# Mutating a minibinder against a MipA/OmpV family protein

The target was a MipA/OmpV family protein from Rhodanobacteraceae.

Target sequence: MSIGREPGGRLEGSRHLRGNRRDTPRPIPNRPCRQGRTWCVALLLTALGTSFPGPSRAQSSNLSGTVALSSQLVDRGLAISPVTPIVQGAVSWASSSGWALGLSAATQTRSPGNDSEALAQVAHYWSLSDDWRMQAGLVYYTYPDNARAHAFERVETGVSWLYRDVLTFGLSAITLTQGHDHQPRGAADVDFHWPLPQHLALSAGLGVSQTLVGGAYGYPGAYEGQLYPYHLARVRSYYGYGHFGLVWAYEAWRVELDRMVTDPDIRRSGVAAAPWVATLSWSF

Starting binder, the first template: DDEKQKKLLKMIIKLMRLGDKVIADDDDDDDDEEDFEEFLEEFKELFKFKMSMTDDEERKEEWEAMLELMIFFIKAFFKFMYGGRKNR

Folding the sequences together gives this model.
């Protein structure tokens, strides 16, 4: 929905849905990183189309949105939902001054209201050079009626750098809003996007995060799909995650199939994302 | 130039299968290093092949530096994820 400024306009539940090259104004292909979605990557994709103040057509705010259907809701390698059809929606607003705001929500299509996610975010972005962009922002995550993910309710702040729509680096500080341990935790991410012929692209991401929940995902008790780990002392204070996949994008449509990379310690804890996640989305 | 595009797609599919092999081997990781090296070599070949298709000489050094950076991060990541498993 962007006019004249190519705002990145899309937000993902824990992500959603990019950036301009300096040499030509053109529509930015939809390249959200769905499964490795950190706030940095999702927010960067949202903000890229709105990043440059100047003689732009957007003398007013630009609004955009995305609706998606996926096989599972995941975040940093972790299952936020069971394997089931998930519907997600996001809207974003970008200003000519480099600010972006966004809201998103996700829920099960077969049991609406269960295992839900909602988030709100704000970011500011800059062009550092013809090839580099920078963004900083804040995201609030909440998980209504989602016992699986309730302990992950949090605020994230962070900074990311994007190189020519191909490579993104991100650093995050994470503070849980649930429980008693509110010490900030860190995460770092690298994401890749390689365009291919025939409206295809490779998407990949790698990341590391300090363990967010103090040794127990799915506290308290044994939640389905996010079982209380009996060996919490064996989980390292950091864990890795990632994804790689193939994207097809044509006009407003996007289909992505991702292979999830999950830390062996997280797989043994029973909270890992499914090995494969598929997403279909439509943006406006 | 359909044959080059077909070859590229085959290389992508092969790379995805090799990546799945490295990741899906969760019962015994003794051969993870060999599988990872095979994946890494295919990634390098795919990248070089894609570069040859674009013929972007003005950015060739830039793309080569990017490949080196990607390899560094991929190696560091798999060492982080799987390095301790060799001590099992």

All structures and binding effects below, however plausible, were computed rather than measured.

## 1. p.Met81Val

Binder Met81, in helix 3, rested against target Gly240, Thr262 and Asp263. The mutation was predicted to be neutral and was not kept. The shorter valine lost Thr262, but binder Tyr82 gained a hydrogen bond to that residue's backbone, perhaps compensating.

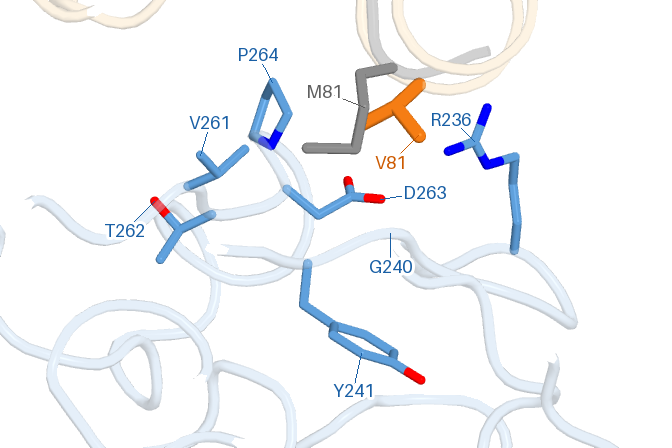
Binder p.Met81Val near target Gly240, Thr262 and Asp263, with the old side chain gray, the new one orange and target residues blue. Each close-up shows one of several predicted models, with close polar atoms joined by dashes; the text goes by what most predictions agree on, which may be fewer bonds.

## 2. p.Arg85His

Binder Arg85, in helix 3, lay near the like-charged target Arg267. Histidine ranked about level, leaving the template unchanged. It made no lasting target contact, and removing the possible repulsion apparently brought little benefit.

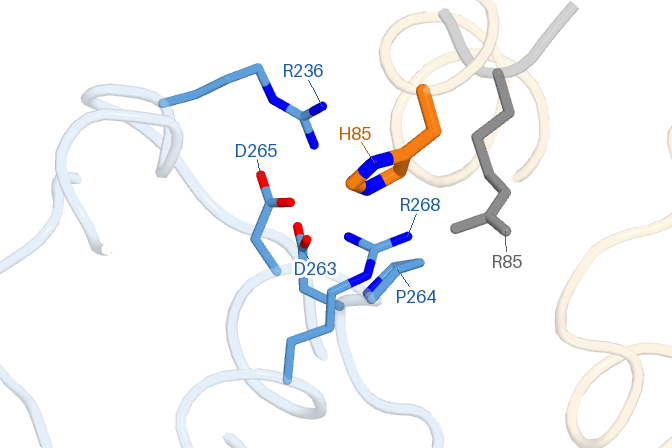
Binder p.Arg85His with target Arg236, Asp263, Pro264, Asp265 and Arg268.

## 3. p.Ile12Phe + p.Tyr82Ser + p.Arg85Val

Ile12, in binder helix 1, met target Leu196. In helix 3, Tyr82 grazed target Val261, Thr262 and Pro264, and Arg85 neighbored target Arg267. This design was far less likely to bind, by the model, and was dropped. It could not be placed reliably. Phenylalanine may have crowded Leu196, but no mutation was isolated.

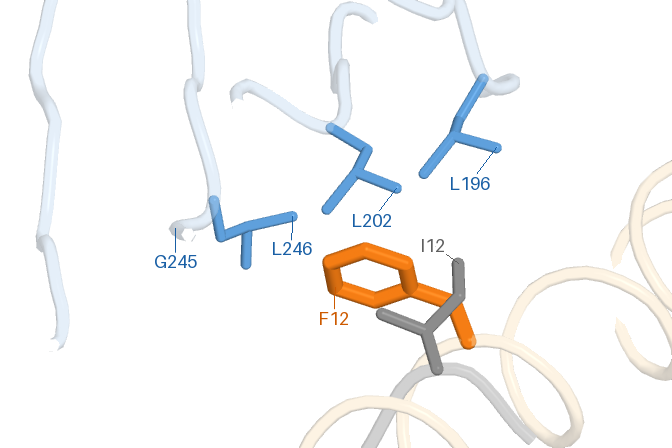
Binder p.Ile12Phe with target Leu196, Leu202, Gly245 and Leu246.

## 4. p.Met81Ile

The template's Met81 still touched target Gly240, Thr262 and Asp263. Isoleucine was expected neither to help nor to hurt, so methionine stayed. The new side chain exchanged Thr262 for target Pro264. Together with the valine result, this suggested tolerance for several aliphatic shapes.

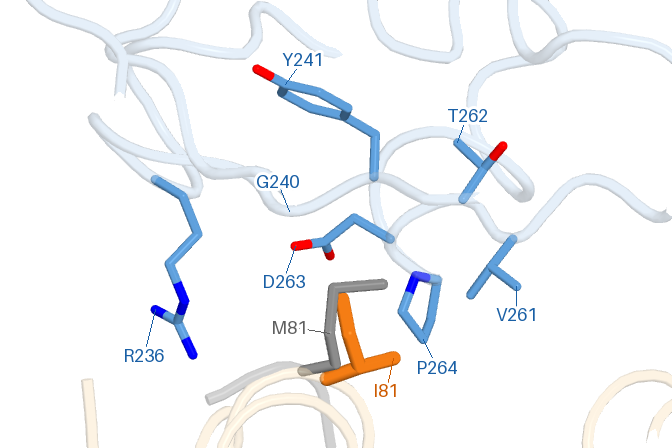
Binder p.Met81Ile with target Gly240 and Val261 through Pro264.

## 5. p.Leu46Thr

Leu46, in binder helix 2, only brushed target Leu202. The mutation was predicted to be beneficial, and this design became the template. The smaller, more polar threonine brushed target Trp194 instead; such marginal contacts did not explain the gain.

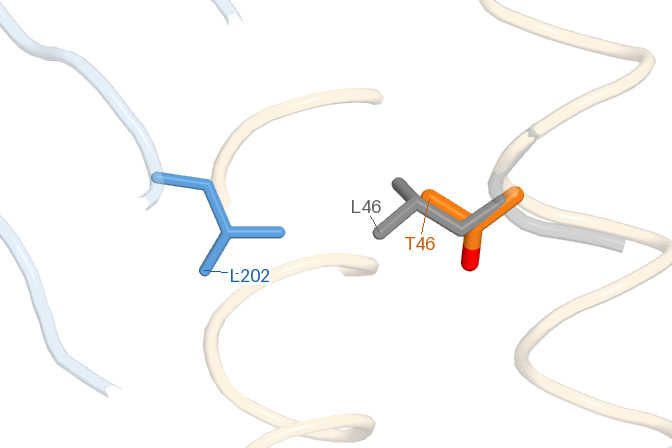
Binder p.Leu46Thr beside target Leu202.

## 6. p.Phe39Tyr

Phe39, also in binder helix 2, had no persistent contact with the target. Adding a hydroxyl was predicted to diminish binding sharply, and the template was retained. No dependable binding arrangement emerged, and the contacts offered no reason why.

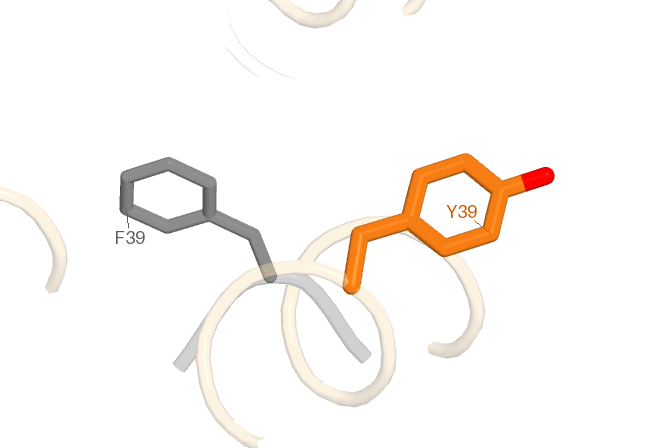
Binder p.Phe39Tyr, with no target residue near enough to draw.

## 7. p.Asp35Leu + p.Arg59Glu + p.Met70Leu

Asp35, in binder helix 2, did not steadily touch the target. In helix 3, Arg59 sat near the positive target Arg164, and Met70 lay against target Phe192. The combination ranked higher and became the template.

Leu35 remained uninvolved, Glu59 lightly touched Arg164, and Leu70 kept Phe192 while adding target Leu167. Binder Leu8 and Leu9 also reached target Leu196, and binder Trp63 reached target Val166. Relieved repulsion and broader hydrophobic packing were both plausible causes, but could not be separated.

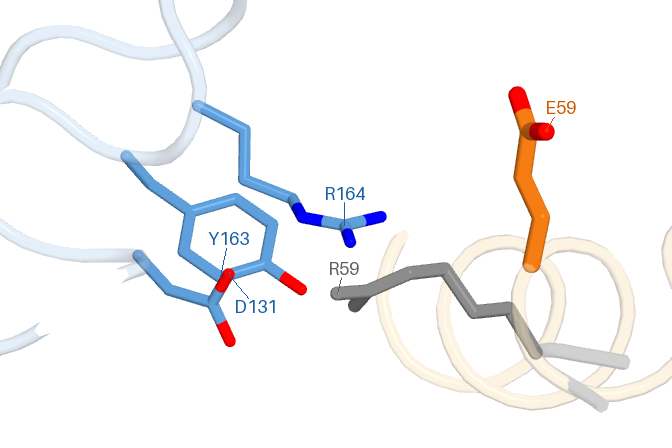
Binder p.Arg59Glu with target Asp131, Tyr163 and Arg164.

## 8. p.Gly19Ser + p.Phe77Met + p.Arg85His

Gly19, in binder helix 1, skimmed target Phe244. In helix 3, Phe77 covered target Leu206, Gly240, Tyr241 and Val261, while Arg85 now lay near target Arg268. These mutations were expected to hurt greatly and were discarded.

Ser19 pressed against Phe244, and His85 met target Pro264. Met77 reached only target Leu206 and Gly207. Losing the ring's broad coverage was a likely cost, especially as p.Arg85His alone had been neutral earlier, though Ser19 could have contributed.

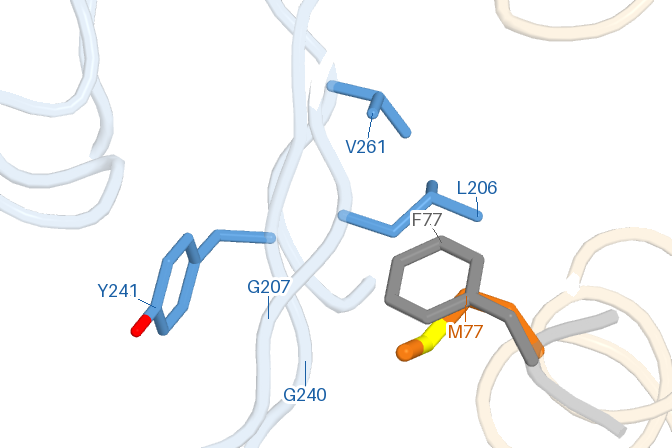
Binder p.Phe77Met with target Leu206, Gly207, Gly240, Tyr241 and Val261.

## 9. p.Met66Asp + p.Leu70Tyr + p.Tyr82His

Along binder helix 3, Met66 touched target Tyr163 and Leu167, Leu70 touched target Leu167 and Phe192, and Tyr82 met target Pro264. The design ranked far lower, so the template stood.

Asp66 formed a hydrogen bond to Tyr163 and a salt bridge with target Arg164, but left Leu167. Tyr70 added target Val166, while His82 disengaged. Bringing polar groups onto a largely hydrophobic patch may have cost more in lost hydration than the new bonds repaid.

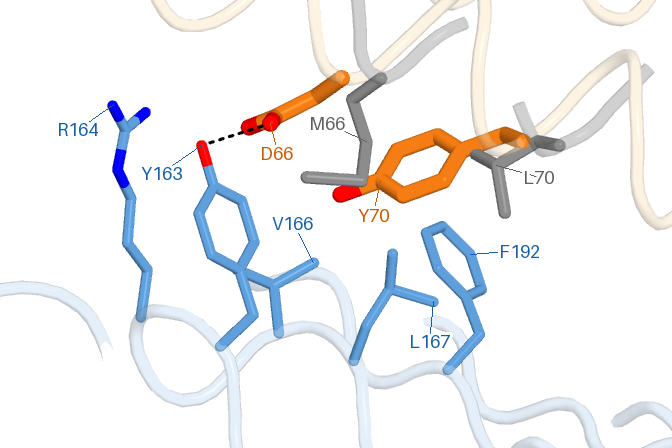
Binder p.Met66Asp + p.Leu70Tyr with target Tyr163, Arg164, Val166, Leu167 and Phe192.

## 10. p.Ile12Val + p.Ile23Tyr + p.Phe77Ile

In binder helix 1, Ile12 contacted target Leu196, and Ile23 contacted target Phe244, Arg259 and Val261. Binder Phe77 spanned target Leu206, Gly240, Tyr241 and Val261. Predicted to be strongly deleterious, the set was rejected.

Val12 kept Leu196. Tyr23 kept Phe244 and Val261, with a backbone hydrogen bond linking it to Arg259. Ile77, like methionine before it, reached only target Leu206 and Gly207. That recurrence suggested the flat phenylalanine ring mattered, without proving it.

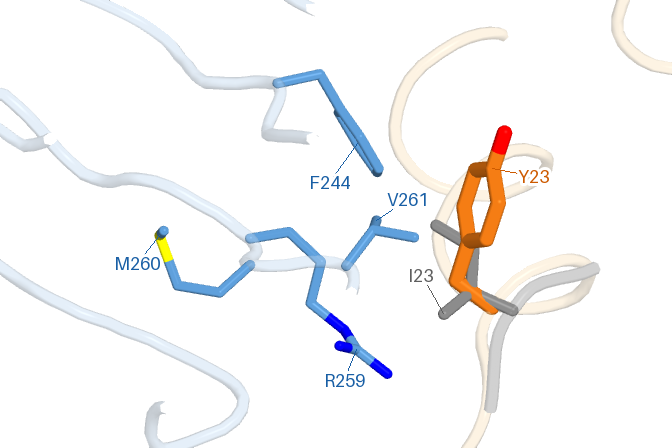
Binder p.Ile23Tyr with target Phe244, Arg259, Met260 and Val261.

## 11. p.Glu62Gln + p.Leu70Ile + p.Ile74Glu

Glu62, in binder helix 3, hydrogen-bonded to target Tyr163 and formed a salt bridge with target Arg164, despite the nearby negative target Asp131. Binder Leu70 touched target Leu167 and Phe192, and binder Ile74 grazed target Leu206. By the model, binding became much less likely, and nothing was carried forward.

The binder's position was too uncertain to assign contacts. Glutamine could not preserve the salt bridge, and Glu74 would put a charge beside a leucine; either might have contributed, as might Ile70.

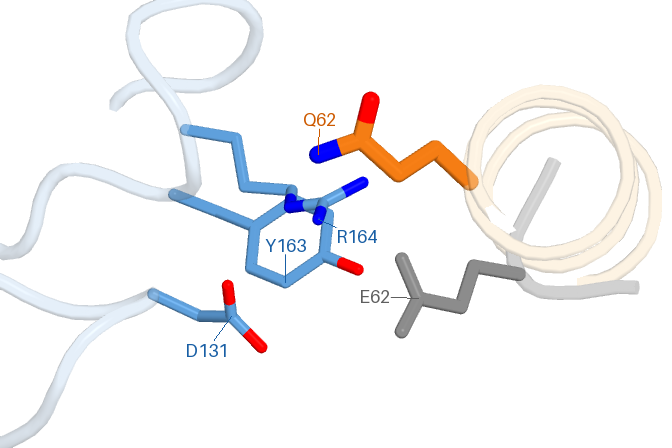
Binder p.Glu62Gln, laid onto the earlier design's pose, with target Asp131, Tyr163 and Arg164.

## 12. p.Gln5Asn + p.Glu62Lys + p.Leu70His

Gln5, in binder helix 1, rested on target Pro197. Binder Glu62 bonded to target Tyr163 and Arg164 near Asp131, and binder Leu70 met target Leu167 and Phe192. The mutations were predicted to diminish binding and were not adopted.

Asn5 and His70 kept their predecessors' partners. Lys62 formed a salt bridge with Asp131, but lost the Tyr163 bond and faced a like charge in Arg164. Charge reversal apparently exchanged one repulsion for another, and polar histidine may have suited its hydrophobic neighbors poorly.

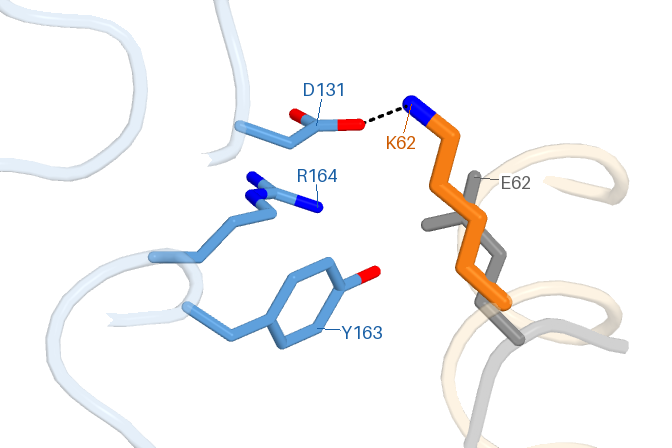
Binder p.Glu62Lys with target Asp131, Tyr163 and Arg164.

## 13. p.Asp26Glu + p.Phe39Tyr + p.Phe73Leu

Asp26, in binder helix 1, formed a salt bridge with target Arg267. Binder Phe39 had no regular target partner, and Phe73, in helix 3, lay against target Phe169 and Val190. This design was predicted to boost binding and became the template.

Neither Glu26 nor Tyr39 held a target contact, and Leu73 kept only Val190. Binder Leu9 gained target Gln198 and binder Asp20 gained target Trp276, but other contacts disappeared, leaving the improvement unexplained. Since p.Phe39Tyr alone had ranked far lower, its effect seemed to depend on the surrounding sequence.

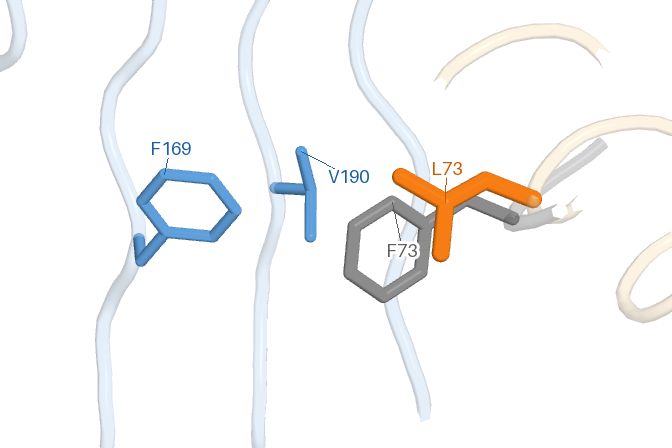
Binder p.Phe73Leu with target Phe169 and Val190.

## 14. p.Arg88Asn

Arg88, at the binder's C-terminus, lacked a stable target contact. The mutation was predicted to be neutral, and arginine remained. Asparagine was equally unengaged, consistent with a peripheral position, although binder Phe80 gained a backbone hydrogen bond with target Arg236.

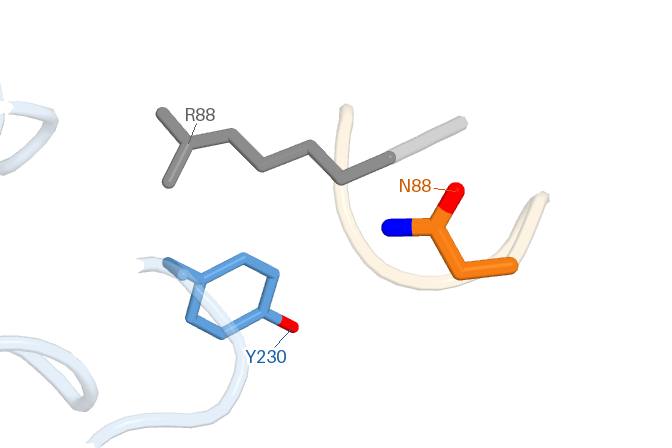
Binder p.Arg88Asn near target Tyr230, with the old binder laid onto the new pose.

## 15. p.Gln5Arg + p.Asp29Tyr + p.Phe77Trp

Binder Gln5 touched target Pro197 and hydrogen-bonded to target Gln198. Asp29, in a binder loop, skimmed target Arg268, and binder Phe77 covered target Leu206, Gly240 and Tyr241. The design ranked far below the template and was set aside. No trustworthy complex was obtained. Tryptophan may have been too bulky, but the accompanying mutations prevented firm attribution.

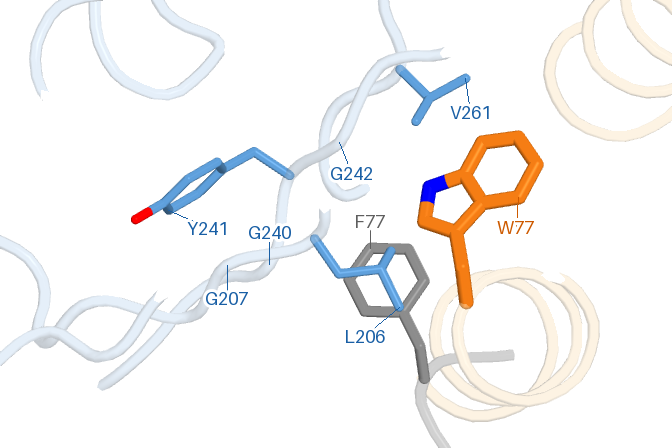
Binder p.Phe77Trp with target Leu206, Gly207, Gly240, Tyr241, Gly242 and Val261.

## What the predictions favored

Design 13 was the best overall, ranking far above the start with a confidently predicted interface. It carried p.Asp26Glu + p.Asp35Leu + p.Phe39Tyr + p.Leu46Thr + p.Arg59Glu + p.Met70Leu + p.Phe73Leu.

Final binder: DDEKQKKLLKMIIKLMRLGDKVIADEDDDDDDEELFEEYLEEFKETFKFKMSMTDDEEEKEEWEAMLELLIFLIKAFFKFMYGGRKNR

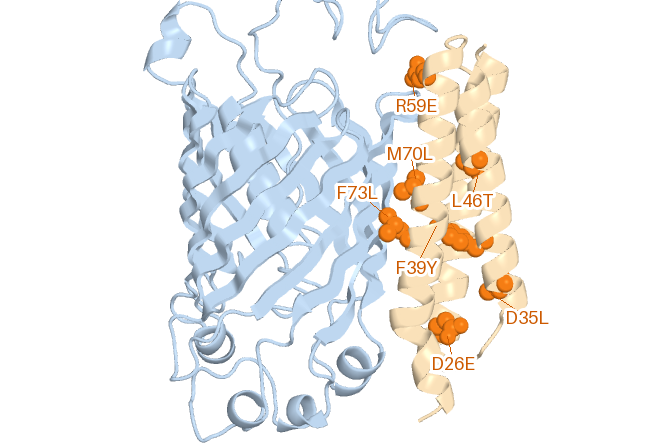
The final complex, with the target pale blue, the binder pale orange and side chains differing from the start as orange spheres.

The predictions favored hydrophobic side chains across the target's strands. Binder Leu8, Leu9 and Ile12 covered the target's Leu196 to Leu200 stretch, and binder Met16 and Ile23 met target Leu246 and Val261, respectively. In helix 3, Met66, Leu70 and Leu73 covered target Tyr163, Leu167, Phe192 and Val190, while Phe77 and Phe80 lay around target Gly240. Position 81 accepted methionine, valine or isoleucine.

Around this core, the favored design set acids against target arginines: binder Asp20 with Arg259, Asp27 with Arg267, Asp56 and Glu59 with Arg10, and Glu62 with Arg164.

The predictions argued against replacing binder Phe77, removing the acid at 62, or placing polar residues at 66, 70 or 74, although each warning came from combined mutations. They favored preserving hydrophobic coverage over trading it for new polar bonds.